The target was an ABM domain-containing protein from Alphaproteobacteria.

Target sequence: MAIMMISDVAGQSVEGYERVLETVQPHYADAQGFLMHSAHATEGGWRIVEVWESREDAGRFFAQHVAPNLPKGIQPKARFESLHTLVRR

Starting nanobody (VHH), numbered sequentially along the chain: QVQLVESGGGLVQAGGSLRLSCAASGYITSILLEGWYRQAPGKERELVAGIIVRRGSTYYADSVKGRFTISRDNAKNTVYLQMNSLKPEDTAVYYCAALILNTYQWSYWGQGTQVTVSS

Here is the predicted structure of the unmutated complex.
């Protein structure tokens, strides 16, 4: 079953999000298990919502591409939810 | 909480070998994957090797594939990086990391251990 990852990045700005996305986005096309990335502003920062085929696939991508590029002191908070249904174009 | 203690760094001649260790303690049942990163002076930090704890599958940066091997002793909660055929460009501080990706904290990092490869 696909999983949804919800990640809250406290203190992130639109400019900060876009800089990270610029670095990471080219790698999504070849990322095993990647299905969707979305993001929006919150009162406290930014929220990332992604869909992956597994938690391990998401974790591998984060280790390879996200963790090296996060500023020190930034601690995203993530949770995973199993998706009962995923319908896509 | 998770604490990571690294060891095994040092000075070695090109062509030599070193084995790094990273012992994990504390709240270790929530670790999704562990990895080794390195950062040379003036360069960006990069992932060197990683292992998915539950499945044991591994992955490597292209620059170290075939020379470095990551492994895990589940009984000791210790991750190893065997570094063979070392080159001067492998010189860096090596960091162990454990990724949890949960609502409290997504990662923990060791203090780093210096690896210096002389020509």
């Amino acid at each position: 079953m696909a999983i949804m990852m919800i990640s809250d990045v406290a203190g992130q700005s639109v400019e900060g999000y876009e800089r990270v996305l610029e670095t990471v986005q080219p790698h999504y096309a070849d990322a095993q298990g990647f299905l969707m990335h979305s993001a929006h502003a919150t009162e406290g920062g930014w929220r990332i919502v992604e869909v992956w085929e597994s938690r391990e696939d998401a974790g591998r991508f984060f280790a390879q591409h996200v963790a090296p590029n996060l500023p020190k002191g930034i601690q995203p908070k993530a949770r995973f939810e199993s998706l009962h249904t995923l319908v896509r174009r | 909480q998770v604490q990571l203690v690294e060891s095994g760094g040092g000075l070695v001649q090109a062509g030599g070998s070193l084995r790094l260790s990273c012992a994990a303690s504390g709240y270790i049942t929530s670790i999704l994957l562990e990895g080794w990163y390195r950062q040379a002076p003036g360069k960006e930090r990069e992932l060197v090797a990683g292992i998915i704890v539950r499945r044991g599958s591994t992955y490597y940066a292209d620059s170290v594939k075939g020379r470095f091997t990551i492994s895990r002793d589940n009984a000791k909660n210790t991750v190893y990086l065997q570094m063979n055929s070392l080159k001067p460009e492998d010189t860096a501080v090596y960091y162990c990391a454990a990724l949890i990706l949960n609502t409290y904290q997504w990662s923990y990092w060791g203090q780093g251990t210096q690896v210096t490869v002389s020509s």

All structures and outcomes here came from computing and comparing predicted interfaces, and none was measured.

The first round modeled p.Arg55Thr in CDR2, which appeared to leave binding about the same. The binder's Arg55 had rested against target Glu56, whereas threonine found no steady partner. Elsewhere, binder Thr103 picked up target Arg79. The starting design remained the parent, the running best on which each new mutation was made.

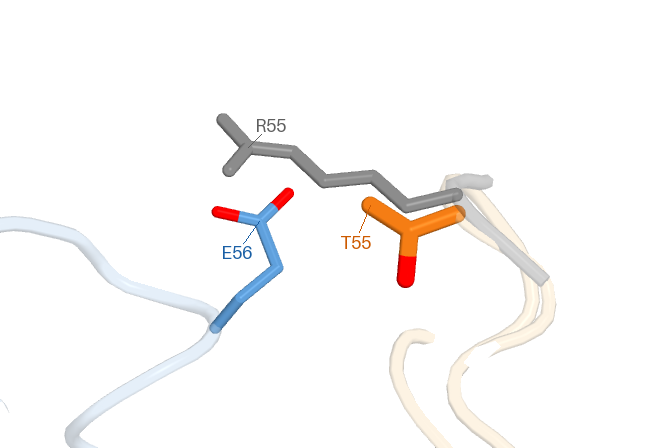
The p.Arg55Thr site with target Glu56, showing the old side chain in gray, the new one in orange and the target in blue. Each close-up shows one of several predicted models, with close polar atoms joined by dashes; the text follows the consensus of the predictions, so the two can differ.

With p.Gln105Leu installed in CDR3, the nanobody was predicted to be a better binder. Glutamine had only grazed target Gln75, but leucine lay against target Ala78 and Phe80 and made a main-chain hydrogen bond with Ala78. A nonpolar side chain probably suited that patch and helped seat the loop along the target strand. Several other contacts shifted, including the loss of a hydrogen bond from binder Ile100 to target Arg55. This variant became the parent.

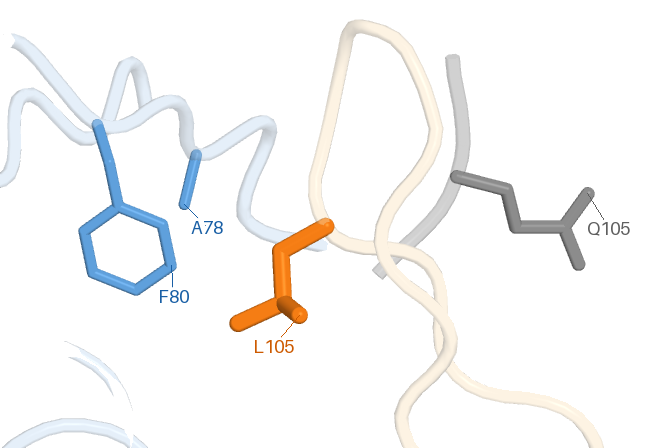
The p.Gln105Leu site with target Ala78 and Phe80, the old binder superposed on the new pose.

Following p.Tyr104Phe, the nanobody was expected to bind far more weakly. This CDR3 tyrosine had stretched along target Lys77, Ala78 and Arg79, while phenylalanine kept only Lys77. The two differ by just a hydroxyl, which may have helped position the ring on the strand, although no hydrogen bond was seen for it. Tyr104 stayed.

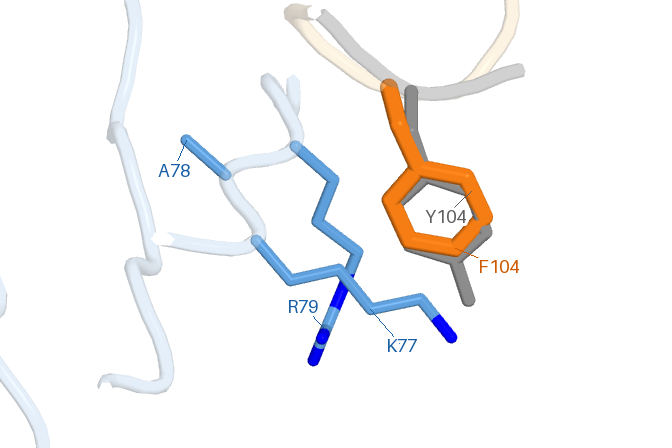
The p.Tyr104Phe site with target Lys77, Ala78 and Arg79.

The p.Arg55Lys variant's modeled grip was looser than the parent's. In this parent, binder Arg55 hydrogen-bonded to target Ser54 and formed a salt bridge with Asp57. Lysine kept the charge but made neither interaction, merely leaning on target Glu56, and binder Leu33 lost target Arg60. Since threonine had been tolerated earlier, arginine perhaps mattered only once the pose let it reach those partners. It was retained.

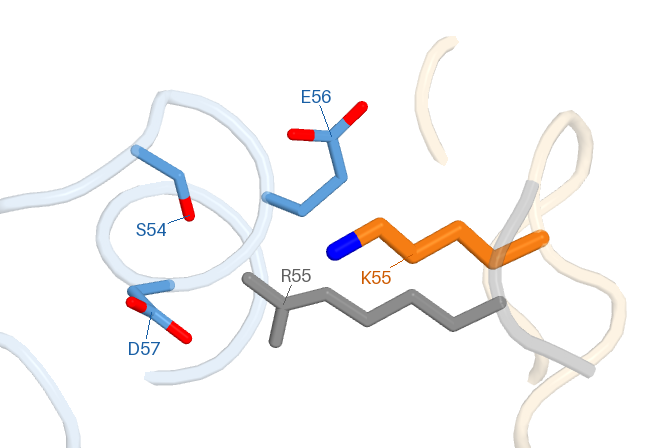
The p.Arg55Lys site with target Ser54, Glu56 and Asp57.

For p.Tyr104Ser, the prediction was greatly impaired binding. Like phenylalanine, serine held on to target Lys77 alone, and it was probably too short to span the strand. Binder Leu105 also came away from target Phe80, while binder Leu33 gained target Ala63. The parent was unchanged.

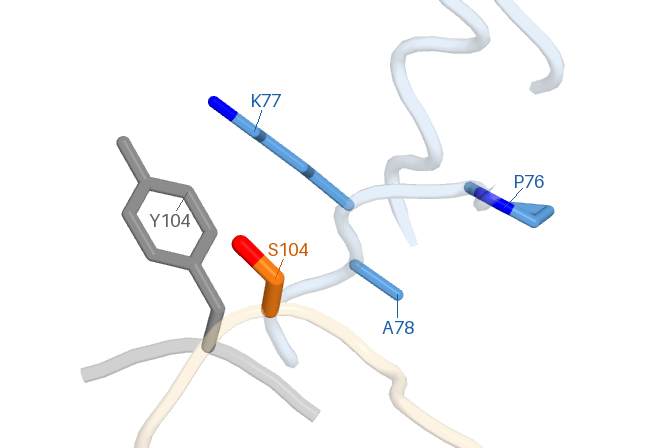
The p.Tyr104Ser site with target Pro76, Lys77 and Ala78, the old binder superposed on the new pose.

Next to be modeled was p.Leu33Val in CDR1, and it appeared to enhance binding. Leucine had touched Gly59 and Arg60 on the target helix; valine kept only Gly59, and the neighboring binder Leu32 now reached target Phe80. The shorter side chain may have let CDR1 settle toward that aromatic ring. Val33 was carried forward alongside Leu105.

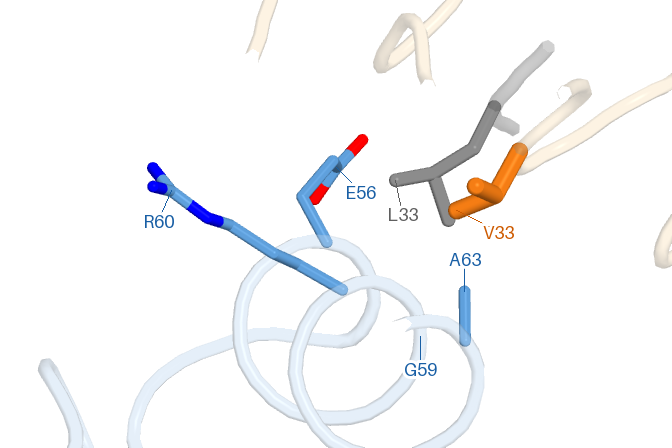
The p.Leu33Val site with target Glu56, Gly59, Arg60 and Ala63.

With p.Leu32Lys/p.Arg54Asn in place, the nanobody was computed to be a far poorer binder. In the parent, CDR1 Leu32 sat against target Arg55, Glu56 and Phe80, while CDR2 Arg54 only brushed Glu56. The variant could not be placed reliably on the target and was dropped. A lysine beside target Arg55 could have brought charge repulsion, but neither mutation was tested alone.

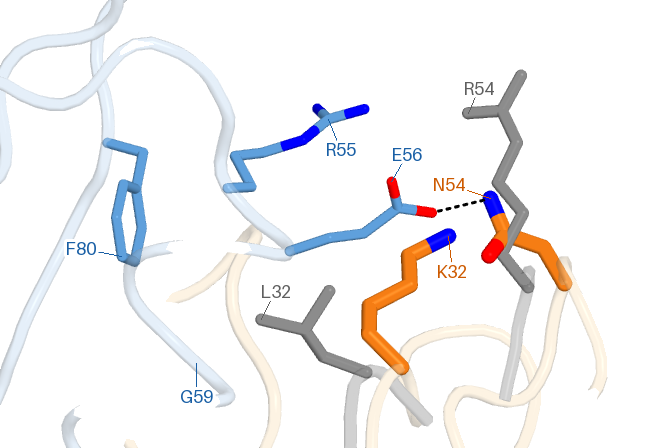
The p.Leu32Lys/p.Arg54Asn sites with target Arg55, Glu56, Gly59 and Phe80.

After p.Ser57Asp in CDR2, the nanobody was predicted to bind about as strongly as before. Neither serine nor aspartate made a lasting contact with the target, so the added charge apparently had nothing to act on. The parent kept Ser57.

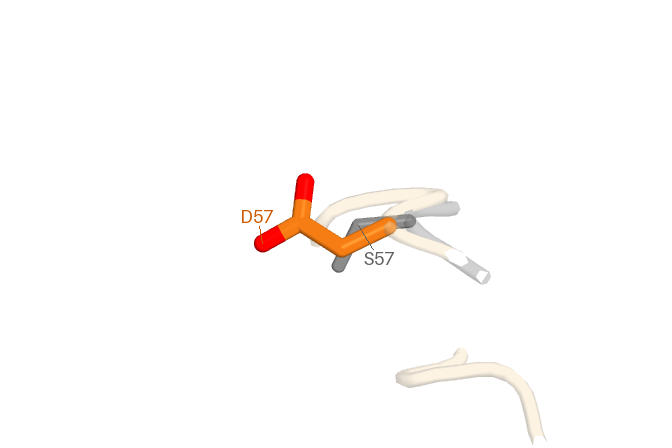
The p.Ser57Asp site, with no target residue near enough to draw.

The computed hold of the p.Leu101Asp variant was hardly tighter or looser than the parent's. This CDR3 position traded leucine's contact with target Phe80 for a salt bridge to target Arg55. Binder Leu32 also gained target Gly59, and binder Tyr104 lost target Ala78. The gains and losses seemed to cancel, and the mutation was not kept.

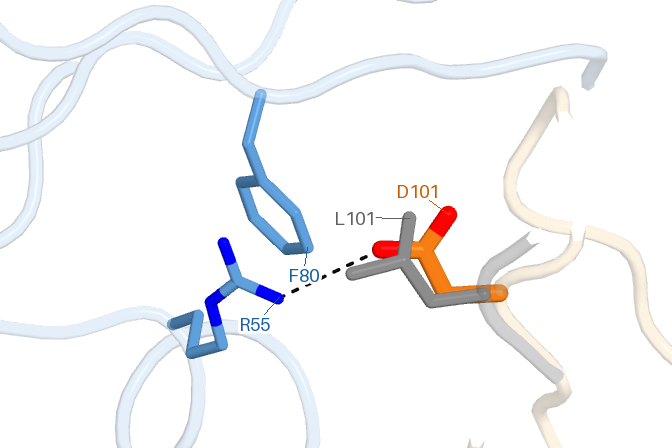
The p.Leu101Asp site with target Arg55 and Phe80.

The prediction for p.Leu101Trp was severely impaired binding. Tryptophan lay against target Arg55 instead of Phe80, and the disturbance spread: binder Leu32 lost target Phe80, and binder Tyr104 and Leu105 both lost their packing against target Ala78. Given that aspartate had been tolerated, bulk was the likelier problem than the loss of leucine itself. Leu101 stayed.

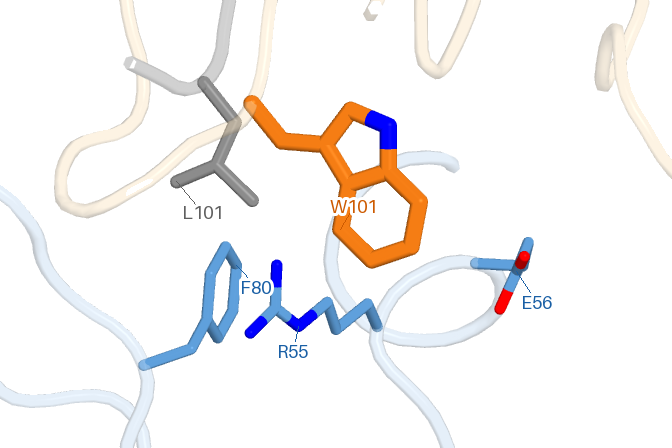
The p.Leu101Trp site with target Arg55, Glu56 and Phe80.

The next round modeled p.Leu32Ile/p.Leu99Gly, which appeared to weaken binding greatly. Binder Leu32 had contacted target Arg55, Glu56 and Phe80, and Leu99 in CDR3 had covered target Gly59 and Phe62. No trustworthy pose emerged, and the pair was discarded. Glycine would remove nonpolar surface and loosen the loop, and isoleucine's branching might fit poorly, but their effects could not be separated.

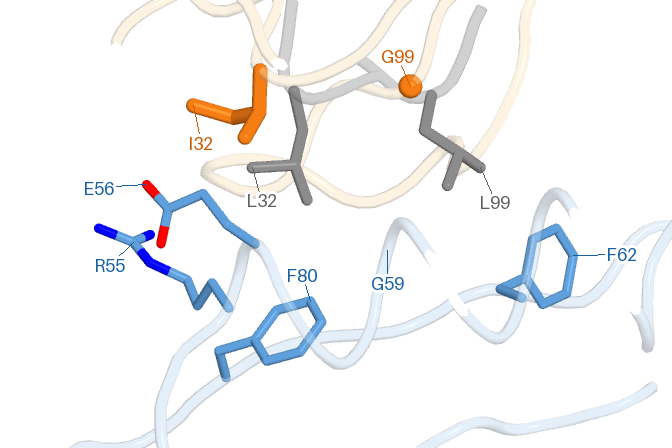
The p.Leu32Ile/p.Leu99Gly sites with target Arg55, Glu56, Gly59, Phe62 and Phe80.

Carrying p.Leu105Glu, the nanobody was expected to be an inferior binder. Glutamate hydrogen-bonded to target Gln75 but gave up the main-chain bond to Ala78 and the packing against Ala78 and Phe80. Among other shifts, binder Leu101 gained target Met5 and Phe62, while binder Leu32 lost target Phe80. Both polar residues seen at position 105 had ended up by target Gln75, suggesting that it took a nonpolar one to settle beside Phe80. Leu105 was retained.

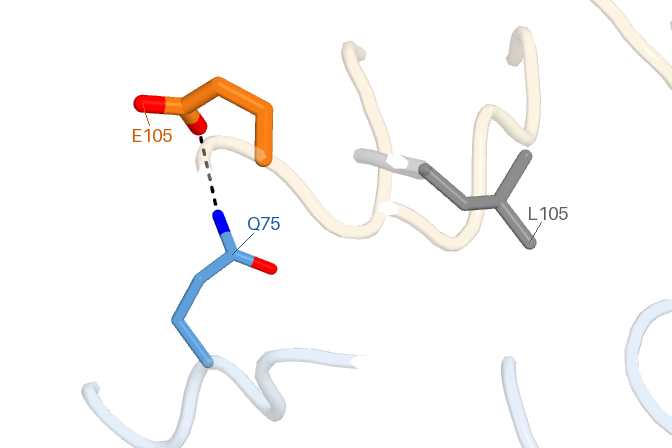
The p.Leu105Glu site with target Gln75, the old binder superposed on the new pose.

Following p.Val33Thr, modeled binding was about as strong as before. Threonine has nearly the shape of valine and kept the contact with target Gly59, so size seemed to count for more here than polarity. Binder Arg54 came close to the like-charged target Arg55 without evident net cost. The parent kept Val33.

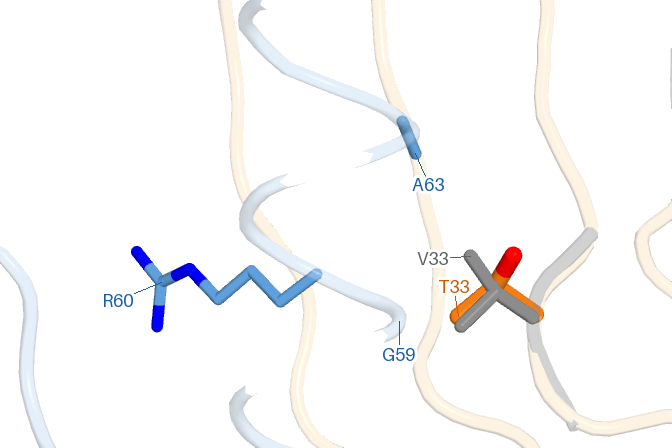
The p.Val33Thr site with target Gly59, Arg60 and Ala63.

The p.Trp106Asn variant's predicted grip was much the same as the parent's. This CDR3 tryptophan had lain across target Gln75, Pro76 and Lys77, whereas asparagine only skimmed the latter two. The large ring apparently contributed less than its contacts suggested. The mutation was not adopted.

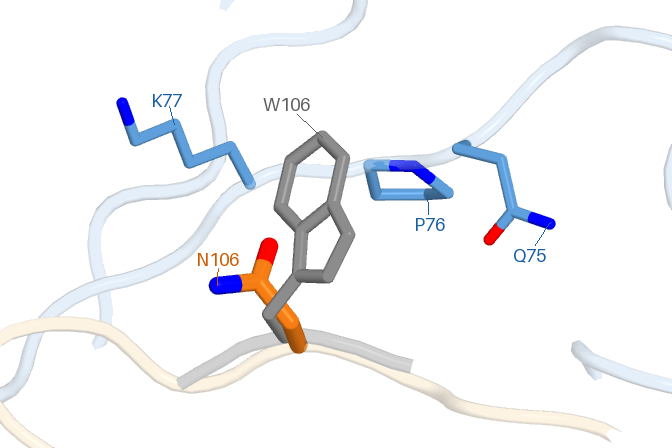
The p.Trp106Asn site with target Gln75, Pro76 and Lys77.

For p.Tyr104Glu/p.Ser107His, both in CDR3, the computed result was essentially unaltered binding. Glutamate lost target Ala78 and Arg79 but stayed against Lys77 and formed a salt bridge with it. Histidine preserved serine's backbone hydrogen bond to target Gln75 and added contact with Phe62. Either gain might have offset the loss of tyrosine, which had been so costly before. The parent stood.

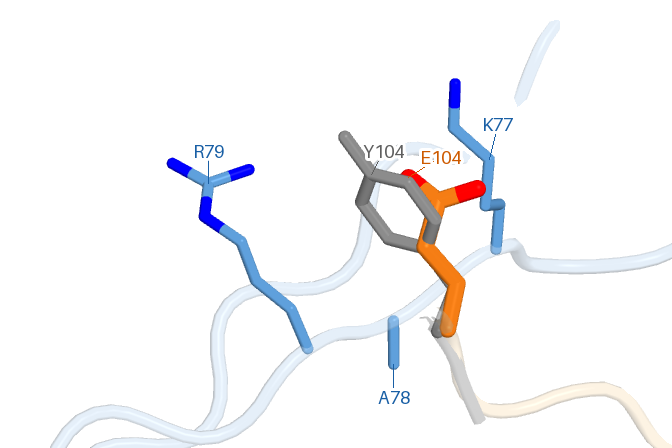
The p.Tyr104Glu site with target Lys77, Ala78 and Arg79.

When p.Ile52Tyr was modeled in CDR2, it appeared to impair binding severely. Isoleucine had fitted against Glu56 and Arg60 on the target helix. The longer, rigid tyrosine may have lacked room there, though the complex was too uncertain to show its contacts. Ile52 stayed.

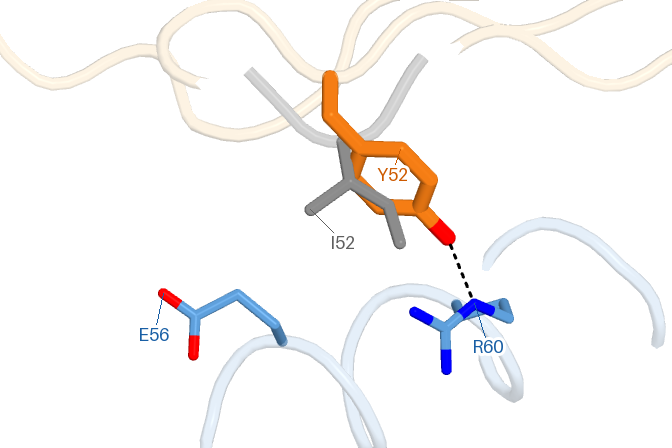
The p.Ile52Tyr site with target Glu56 and Arg60.

With p.Trp106Phe/p.Ser107Met installed, the nanobody was predicted to be a superior binder. Phenylalanine kept target Gln75 and Lys77 but let go of Pro76. Methionine retained the backbone hydrogen bond to target Gln75 and reached Phe62, Ala63 and Ala67, a nonpolar patch that serine had not touched. Covering it with a flexible hydrophobic side chain was a plausible source of the gain, although neither mutation was isolated. Both entered the parent.

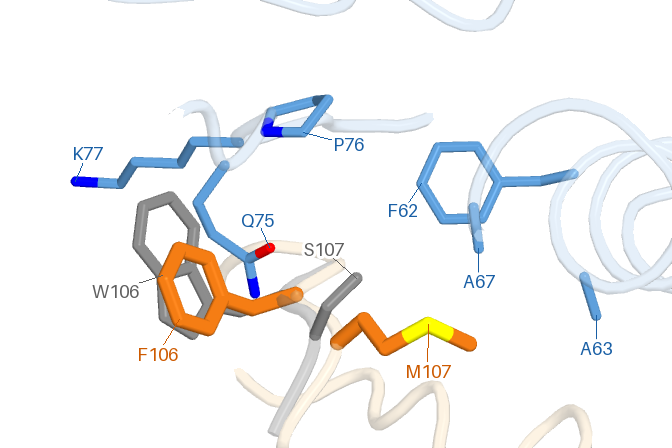
The p.Trp106Phe/p.Ser107Met sites with target Phe62, Ala63, Ala67, Gln75, Pro76 and Lys77.

After p.Ser57Asp was repeated on this new parent, the nanobody was expected to bind about as strongly as before. Once again neither residue engaged the target in any steady way, and serine was kept.

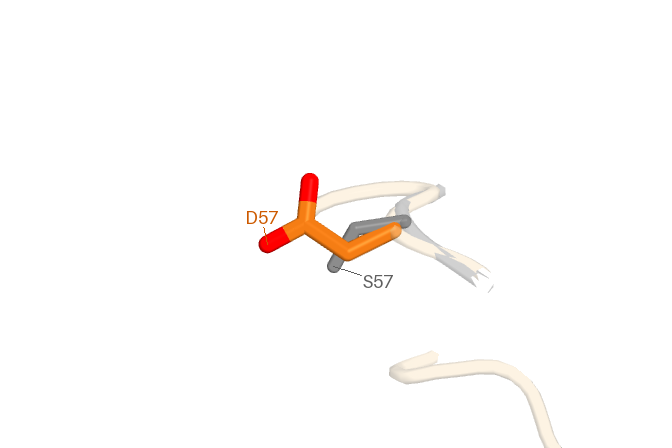
The p.Ser57Asp site in this round, with no target residue within drawing range.

The best design overall carried p.Leu33Val/p.Gln105Leu/p.Trp106Phe/p.Ser107Met. It was predicted to bind far better than the starting nanobody, and its interface was modeled with confidence.

Final sequence: QVQLVESGGGLVQAGGSLRLSCAASGYITSILVEGWYRQAPGKERELVAGIIVRRGSTYYADSVKGRFTISRDNAKNTVYLQMNSLKPEDTAVYYCAALILNTYLFMYWGQGTQVTVSS

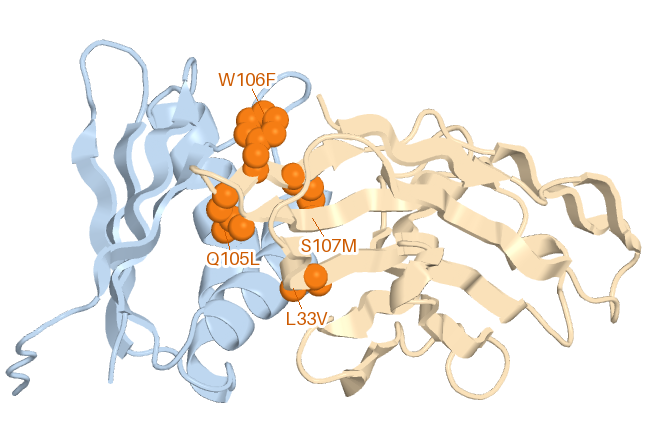
The whole final complex, with the target in pale blue, the binder in pale orange and the side chains that differ from the start as orange spheres.

Taken together, the predictions favored a binder whose CDR3 ran along target residues Gln75 to Phe80, held by backbone hydrogen bonds from binder positions 105 and 107. They favored leucine at 105 against target Ala78 and Phe80 and, in combination with Phe106, methionine at 107 against target Phe62, Ala63 and Ala67. Binder position 104 was well served by tyrosine spanning the strand; glutamate, paired with target Lys77, matched it in a variant that also carried His107.

Along the target helix, the favored binder had a compact residue, valine or threonine, at 33 opposite target Gly59, aliphatic side chains at 32, 52 and 99, and arginine at 55 to reach target Ser54 and Asp57. The case for the leucines at 32 and 99 rested on double mutations only. The binder's Tyr37, Leu47 and Tyr59 also contacted this helical face but were never varied.

The predictions argued against large aromatics at binder positions 52 and 101, phenylalanine or serine at 104, glutamine or glutamate at 105, and lysine at 55. Aspartate at 57 or 101 and asparagine at 106 were tolerated without benefit. New salt bridges came only in variants that broke even, whereas every predicted improvement came with new nonpolar contact at target Phe80 or Phe62.